# Mutating a minibinder against a Streptomyces DUF4232 protein

The target, a DUF4232 domain-containing protein from Streptomyces: MLVTAVHRFAGQQGDHLLVTASNEGTKPCWVTSYPAVKLGEDVDGDALPHSKKDNPGGDKHITLRPGGKAYSAVNLFDYGSKNHTAYSFAIALRGADGHNGPFHSVDTKGQKPQFSWNEADVLNWSAKRRYGF

The starting minibinder, 85 residues long: SDDGREIRIIIRKLKDGTYIVRIELYKNGKYVKALFEKKAKNGPIVTYDKAGNAIVVFIDADGNLVVVLILMDFPTTLIYEDDDN

The predicted pose of the binder on its target:
């Protein structure tokens, strides 16, 4: 699995992290519900909630044939005060049973812009690209 | 993996000071396909997690932060190229 995350519209309306999962193997695989995402350095904190503006639940399965792709996004809402900031995040894929796989921590090494948020949520995996990217 | 597949991460510096980030799949030393390609404004950074997965971080041509996690059980080789001709 190759996972790409693109941070778009940092500090603007529609601030989000676009996530793409790609099956670059030779066997079918799948993605379940929505990716588990943690923002910042607190690896013991709770993963971000599912977006209330997306599909309810989170038990959706998308089968990825070799070369297949699925799309998600992390929405970042910054209200201008008492916000959190970070240069890092962690992401885990959920297995077919709905349990998180291992978290993969990413340190952006001070690459700007920072992630900045008061609230954040995650969209379900979808066969369609999110936000027209 | 045991089937001869490998990943090559290619970072090519262009004459204008920008970069191309390209991830390619090889099998038994032969090119198979490109898995990823984007232009980067800055020098991309490649790190590895505890399990040996490569993580590529850069700023793309539009100014967006891009992170690529290579979560495949294949050997990975990092190649720097300079387009100096």
């Amino acid at each position: 699995m190759l996972v790409t995350a693109v941070h778009r519209f940092a500090g603007q309306q529609g601030d989000h992290l676009l996530v793409t999962a790609s099956n670059e193997g030779t066997k079918p695989c799948w993605v379940t519900s929505y990716p588990a995402v943690k923002l910042g350095e607190d690896v013991d904190g709770d993963a971000l909630p599912h977006s209330k503006k997306d599909n309810p639940g989170g038990d959706k399965h998308i089968t990825l044939r070799p070369g297949g792709k699925a799309y998600s996004a992390v929405n970042l809402f910054d209200y201008g005060s008492k916000n959190h900031t970070a240069y890092s995040f962690a992401i885990a894929l959920r297995g077919a049973d709905g349990h998180n796989g291992p978290f993969h921590s990413v340190d952006t090494k001070g690459q700007k812009p920072q992630f900045s948020w008061n609230e954040a949520d995650v969209l379900n995996w979808s066969a369609k690209r999110r936000y027209g990217f | 993996s045991d089937d001869g597949r490998e990943i090559r991460i290619i970072i090519r510096k262009l004459k204008d000071g920008t970069y191309i980030v390209r991830i390619e799949l090889y099998k038994n030393g032969k090119y198979v396909k490109a898995l990823f390609e984007k232009k980067a404004k800055n020098g991309p950074i490649v790190t590895y997690d505890k399990a040996g997965n490569a993580i590529v971080v850069f700023i793309d041509a539009d100014g967006n932060l891009v992170v690529v996690l290579i979560l495949m059980d294949f050997p990975t080789t990092l190649i720097y190229e300079d387009d100096d001709n």

The binder's sixth strand pairs with the target's first strand, making backbone hydrogen bonds to target Met1, Val3, Ala5 and His7. Binder side chains reach target Leu2 and Val6 on one face of this pairing and Phe89, His104 and Val106 on the other. Target loops around Glu24 and Gln111 flank the site.

All structures and effects here are computed rather than measured, and rest on how a model rates the interface it predicts. Each variant is compared with the working design, the best so far, and mutations always refer to the binder.

## The paired strand and its neighbors

What happens with Asp49→Thr, where the aspartate only grazes target His104?

The variant is expected to be a much weaker binder, and it cannot be placed reliably on the target. The carboxylate may matter near the histidine, but so light a contact does not explain so large a loss.

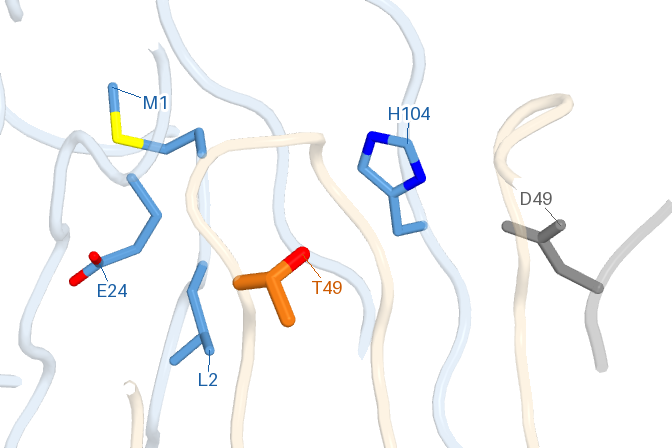
Asp49→Thr is laid onto the earlier pose, with the old side chain gray, the new one orange, and target Met1, Leu2, Glu24 and His104 blue. Each close-up shows one of several predicted models, with close polar atoms joined by dashes; the text goes by what most predictions agree on, which may be fewer bonds.

How do Leu35→Val and Val66→Thr fare, replacing residues that rest on target Glu24 and Val6, respectively?

A weaker binder is predicted. Binder Val35 still meets Glu24, but Thr66 only brushes target Thr4, Ala5 and Val6, and binder Asn64 loses target Arg8. Poorer nonpolar packing is a plausible cause, though neither mutation is tested alone.

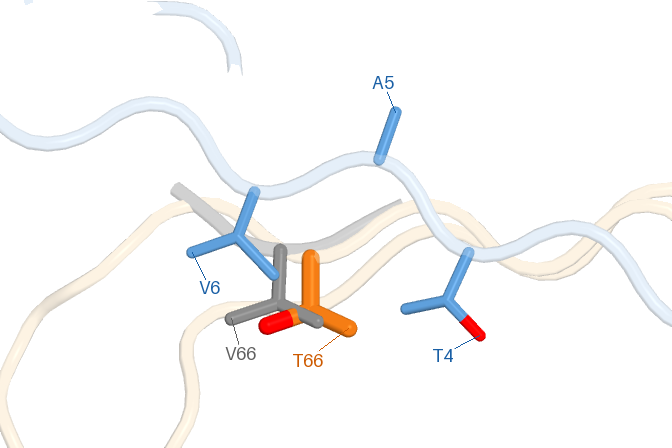
Val66→Thr is shown with target Thr4, Ala5 and Val6.

What about Val67→Leu, where the valine sits against target Phe89 and Val106?

This variant is expected to bind more weakly. Leucine keeps those contacts and adds packing against target Ala5, but binder Ile45 and Val57 lose target Lys109 and Thr108. The longer side chain may push neighboring surfaces apart.

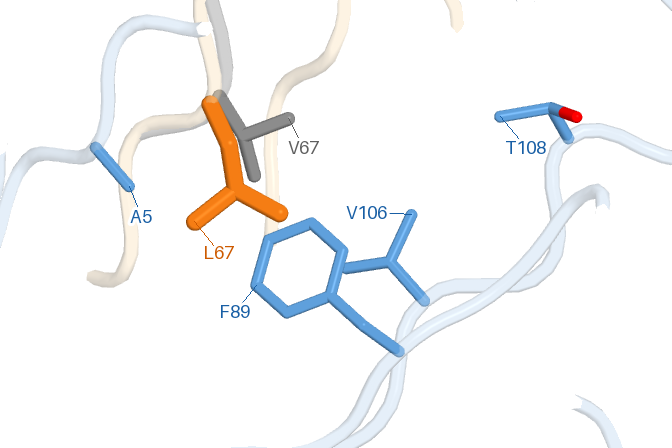
Val67→Leu appears among target Ala5, Phe89, Val106 and Thr108.

What comes of pairing Leu35→Ile, against target Glu24, with Asp62→Glu, at a loop position with no steady target contact?

The prediction is a stronger binder, and both mutations enter the working design. Binder Ile35 still touches Glu24, while Glu62 finds no lasting partner. Isoleucine's β-branched shape generally suits strands, but the contacts neither explain the gain nor assign it to one mutation.

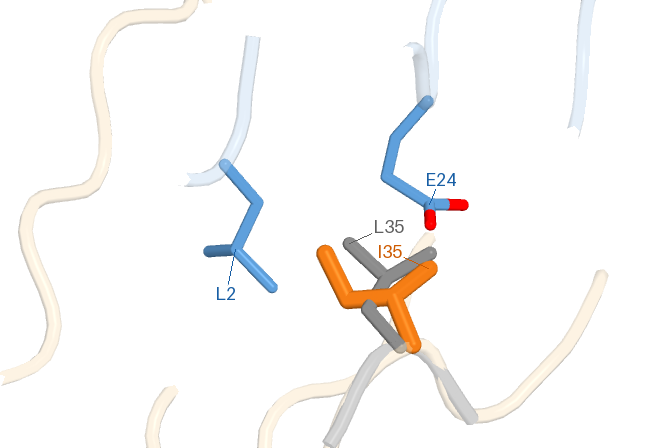
Leu35→Ile is drawn beside target Leu2 and Glu24.

## The two faces of the strand pair

Binder Leu65 lies against target His7, Thr108 and Phe115, and binder Leu71 against target Met1 and His104. What do Leu65→Glu and Leu71→Lys do?

Together they are expected to make a much weaker binder. The backbone hydrogen bonds survive, but Glu65 trades its packing partners for target Gln114, to which it hydrogen-bonds, and the Lys71 side chain retains only His104. Charged groups probably substitute poorly for the leucines' nonpolar surfaces.

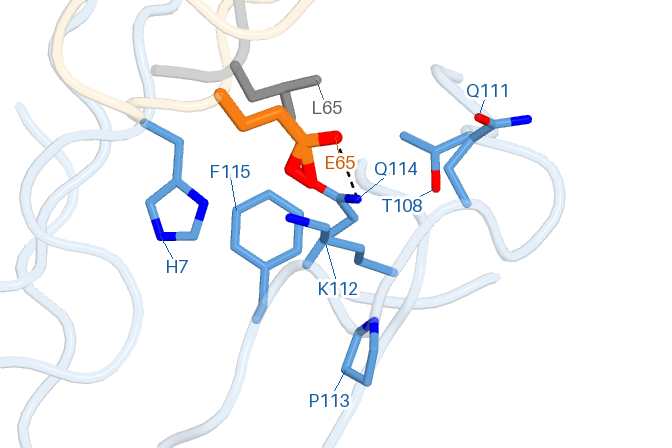
Leu65→Glu is shown near target His7, Thr108, Gln114 and Phe115.

And Leu25→Arg with Val68→Thr, where the leucine skims target Glu24 and the valine leans on target Leu2?

Predicted binding is far weaker. Arg25 forms a salt bridge with Glu24, but binder Lys33 loses its own, so one ion pair merely replaces another. Thr68 turns to target Thr4, and binder Phe36 also leaves Leu2. Uncovering that hydrophobic residue may contribute to the loss.

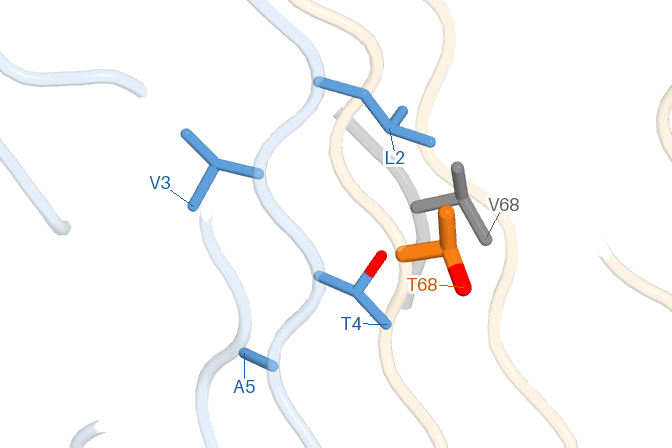
Val68→Thr appears alongside target Leu2, Val3, Thr4 and Ala5.

What follows from Ile45→Ser and Leu71→Val, when the isoleucine touches target Gln111 and the leucine spans target Met1 and His104?

A much weaker binder is expected. Ser45 has no steady contact, and Val71 keeps its backbone bond to Met1 but packs only against His104. Binder Leu69 also loses target Val106. Both replacements may be too short, though their effects cannot be separated.

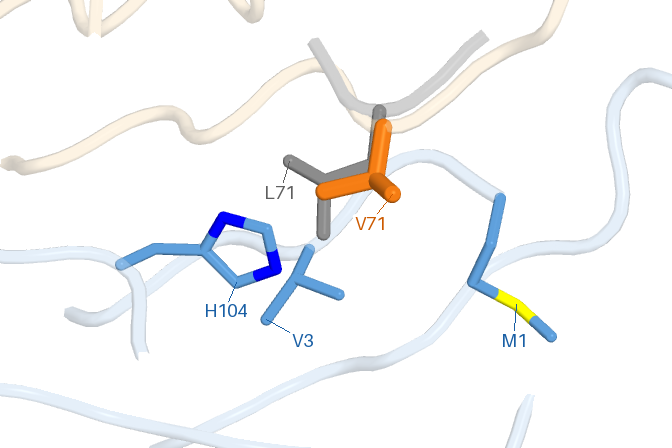
Leu71→Val is drawn with target Met1, Val3 and His104.

What if Val67→Leu, over target Phe89 and Val106, accompanies Leu69→Val, where the leucine covers target Val3, His104 and Val106?

The pair is predicted to be a far weaker binder. Leu67 again adds target Ala5, while the Val69 side chain reaches only His104, and new contacts elsewhere do not compensate. Val67→Leu alone costs less in the starting design, which suggests that shortening residue 69 adds to the harm.

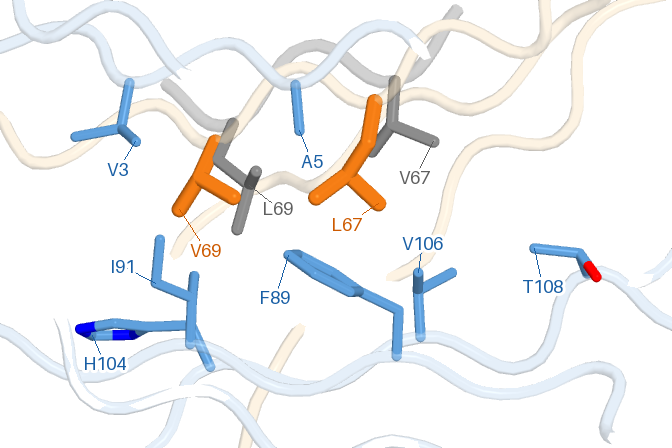
Val67→Leu and Leu69→Val are shown with target Val3, Ala5, Phe89, His104 and Val106.

## The Thr26 loop and the ends of the strand

How does Arg5→Tyr turn out, given the arginine's hydrogen bond to target Thr26?

This variant is expected to be a stronger binder, and Tyr5 joins Ile35 and Glu62 in the working design. Packing against Thr26 replaces the hydrogen bond. A broad, rigid ring may suit the threonine better than a flexible charged chain does.

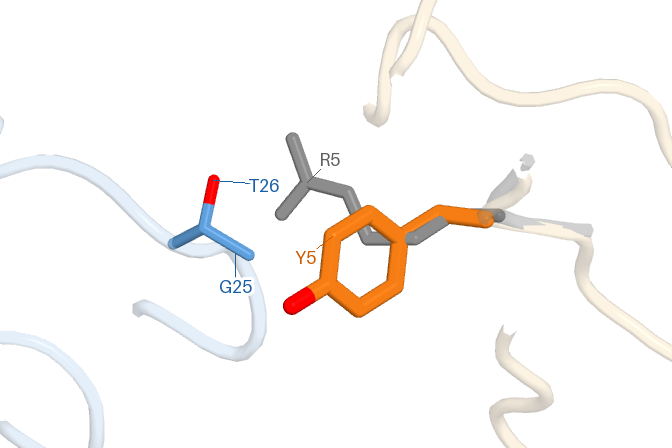
Arg5→Tyr appears beside target Gly25 and Thr26.

What does Leu71→Gln do where the leucine meets target Met1 and His104?

It gives a weaker predicted binder. Glutamine keeps the backbone pairing and even hydrogen-bonds to His104, but no longer packs against Met1. Lysine and valine lose that same contact, so leucine's nonpolar reach to the methionine probably matters.

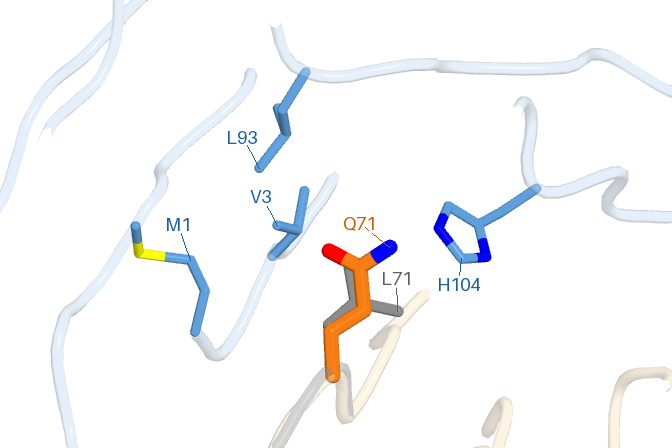
Leu71→Gln is drawn among target Met1, Val3, Leu93 and His104.

What about Thr18→Ser, which has no lasting target contact to begin with, plus Asn64→Asp, where the asparagine lies along target Val6, His7 and Arg8?

The expectation is a weaker binder. Ser18 remains without a partner, while Asp64 gains a salt bridge to Arg8 and loses His7. The ion pair may not repay the lost packing and the cost of shedding water, although an effect of Ser18 on the fold is possible.

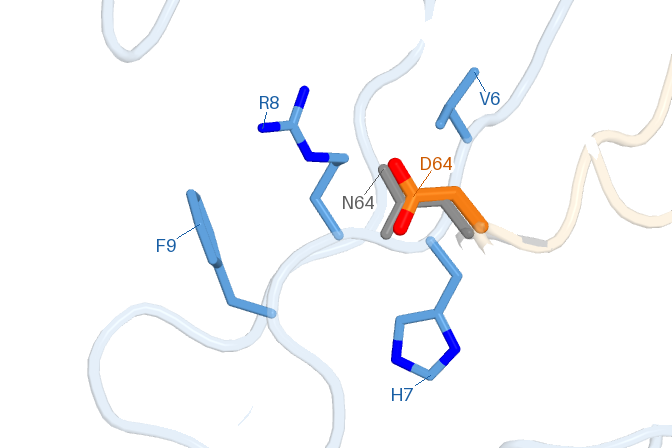
Asn64→Asp is shown with target Val6, His7, Arg8 and Phe9.

Binder Tyr5 rests on target Thr26, and binder Val68 on target Leu2. How do Tyr5→Asn and Val68→Leu compare?

They are expected to weaken binding. Asn5 makes no steady contact, Leu68 moves to target Thr4, and binder Ile70 loses Leu2. Either the missing ring or the poorer cover of Leu2 could be responsible.

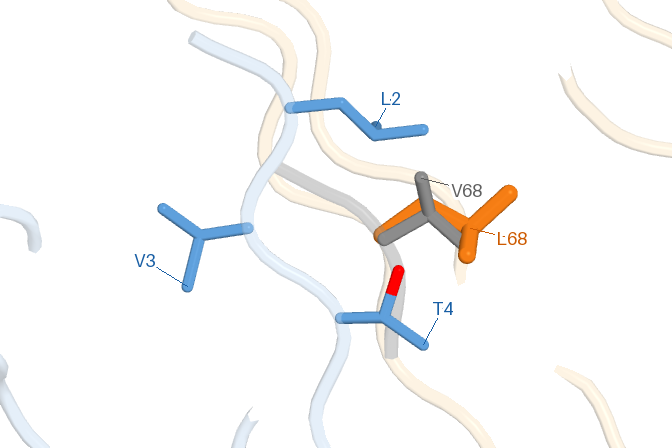
Val68→Leu appears next to target Leu2, Val3 and Thr4.

What is the effect of Phe74→Thr, at a loop residue with no consistent target partner?

Predicted binding is about the same, and the working design keeps phenylalanine. Threonine makes no steady contact either, so the position probably contributes little to the interface.

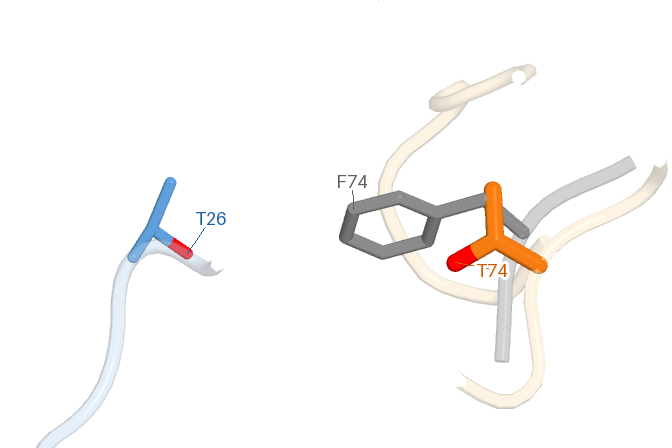
Phe74→Thr is drawn with target Thr26.

## The middle of the site and its rim

How does Leu69→Ile fare in place of a leucine touching target Val3, His104 and Val106?

The variant is expected to be a comparable binder and is not carried forward. Isoleucine gives up packing against Val3 but keeps the backbone bond and both other partners. Unlike valine, it still reaches Val106, which may explain the tolerance.

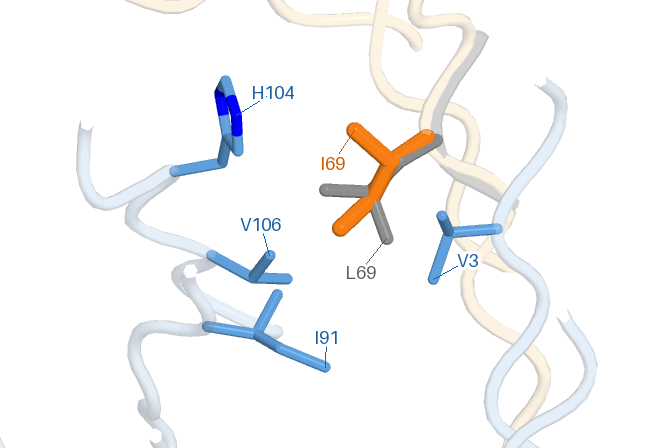
Leu69→Ile is shown among target Val3, Ile91, His104 and Val106.

What happens with Ile23→Met and Ile45→Thr, whose isoleucines now only graze target Leu2 and Gln111, respectively?

A weaker binder is predicted. Both new residues keep those faint contacts, while binder Asn64 loses target His7. The contacts explain little, though the isoleucines may help support the binder's own sheet.

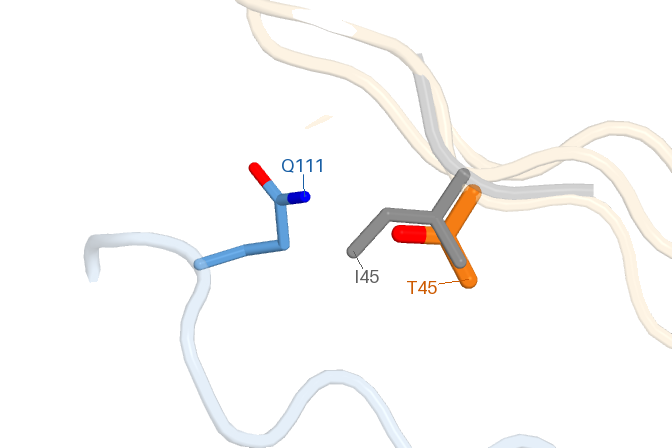
Ile45→Thr appears near target Gln111.

What if Ile35→Leu, against target Glu24, is combined with Asn64→Asp, beside target Val6, His7 and Arg8?

This is expected to be a much weaker binder. Leu35 keeps Glu24, and Asp64 forms a salt bridge with Arg8 but loses its other partners. The binder shifts, and its Phe36, Leu65 and Leu69 lose target Leu2, Phe115 and His104, respectively. The milder loss in the other Asp64 variant hints that Ile35 helps hold the pose.

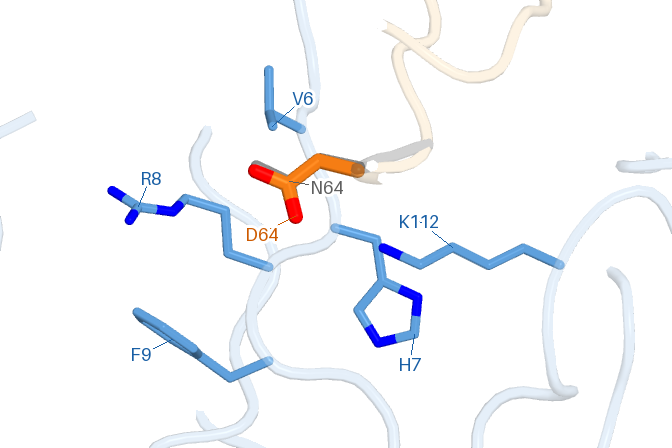
Asn64→Asp is drawn with target Val6, His7, Arg8, Phe9 and Lys112.

And Val68→Tyr, where the valine nestles against target Leu2?

The prediction is a far weaker binder, with no dependable placement on the target. The ring may be too bulky here. Threonine and leucine both lose Leu2 at this position, which also suggests a close fit for valine.

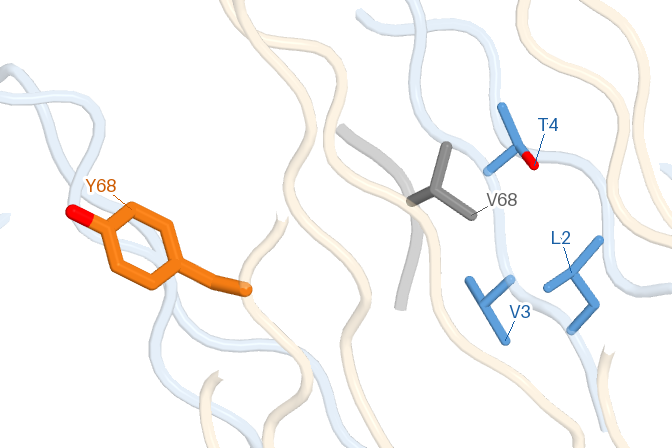
Val68→Tyr is laid onto the earlier pose beside target Leu2, Val3 and Thr4.

What does Gly63→Gln do, where the glycine just brushes target Pro113?

Much weaker binding is expected. Glutamine also only brushes Pro113, while binder Ile59 gains target Lys112 and binder Phe36 loses target Leu2. These changes hardly account for the drop. Glycine may permit a backbone shape needed at the start of the pairing strand.

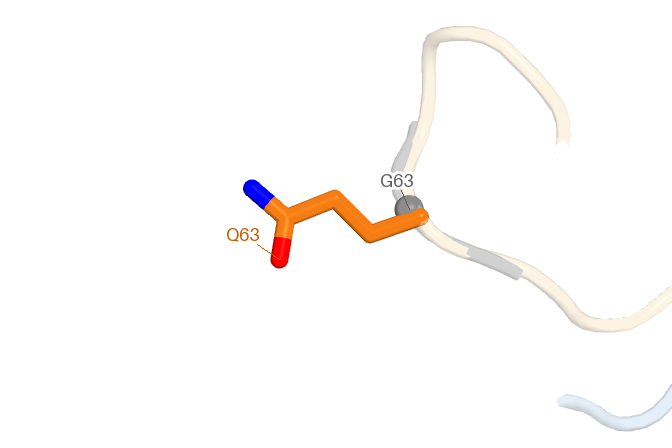
Gly63→Gln is shown with no target residue close enough to draw.

## The interface as a whole

The best design carries Arg5→Tyr, Leu35→Ile and Asp62→Glu, and is expected to be a much stronger binder than the starting one, with a confidently predicted interface.

Its sequence: SDDGYEIRIIIRKLKDGTYIVRIELYKNGKYVKAIFEKKAKNGPIVTYDKAGNAIVVFIDAEGNLVVVLILMDFPTTLIYEDDDN

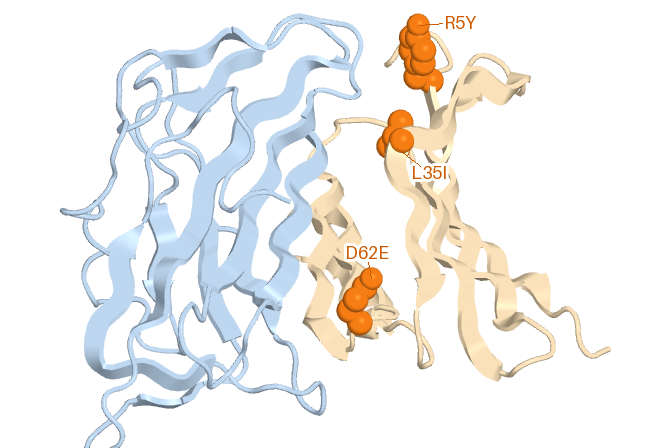
The final complex has the target in pale blue, the binder in pale orange, and the side chains that differ from the start as orange spheres.

The predictions favor a binder strand that pairs with target Met1 through His7 and carries well-fitted nonpolar side chains. On one face, binder Leu65 meets target Phe115, Val67 meets Phe89, leucine or isoleucine at 69 reaches Val106, and Leu71 spans Met1 and His104. On the other, binder Val66 covers target Val6, while binder Val68, Ile70 and Phe36 surround target Leu2.

Around this core, they favor binder Tyr5 on target Thr26, binder Ile35 and Lys33 at target Glu24, and binder Asp49, which hydrogen-bonds to target His104 in the final model. Glycine at binder position 63 and neutral asparagine at 64 are also preferred. They disfavor extra bulk at binder positions 67 and 68, and polar or shortened replacements for the strand's nonpolar residues. In these variants, a new hydrogen bond or salt bridge that comes with lost packing does not improve predicted binding.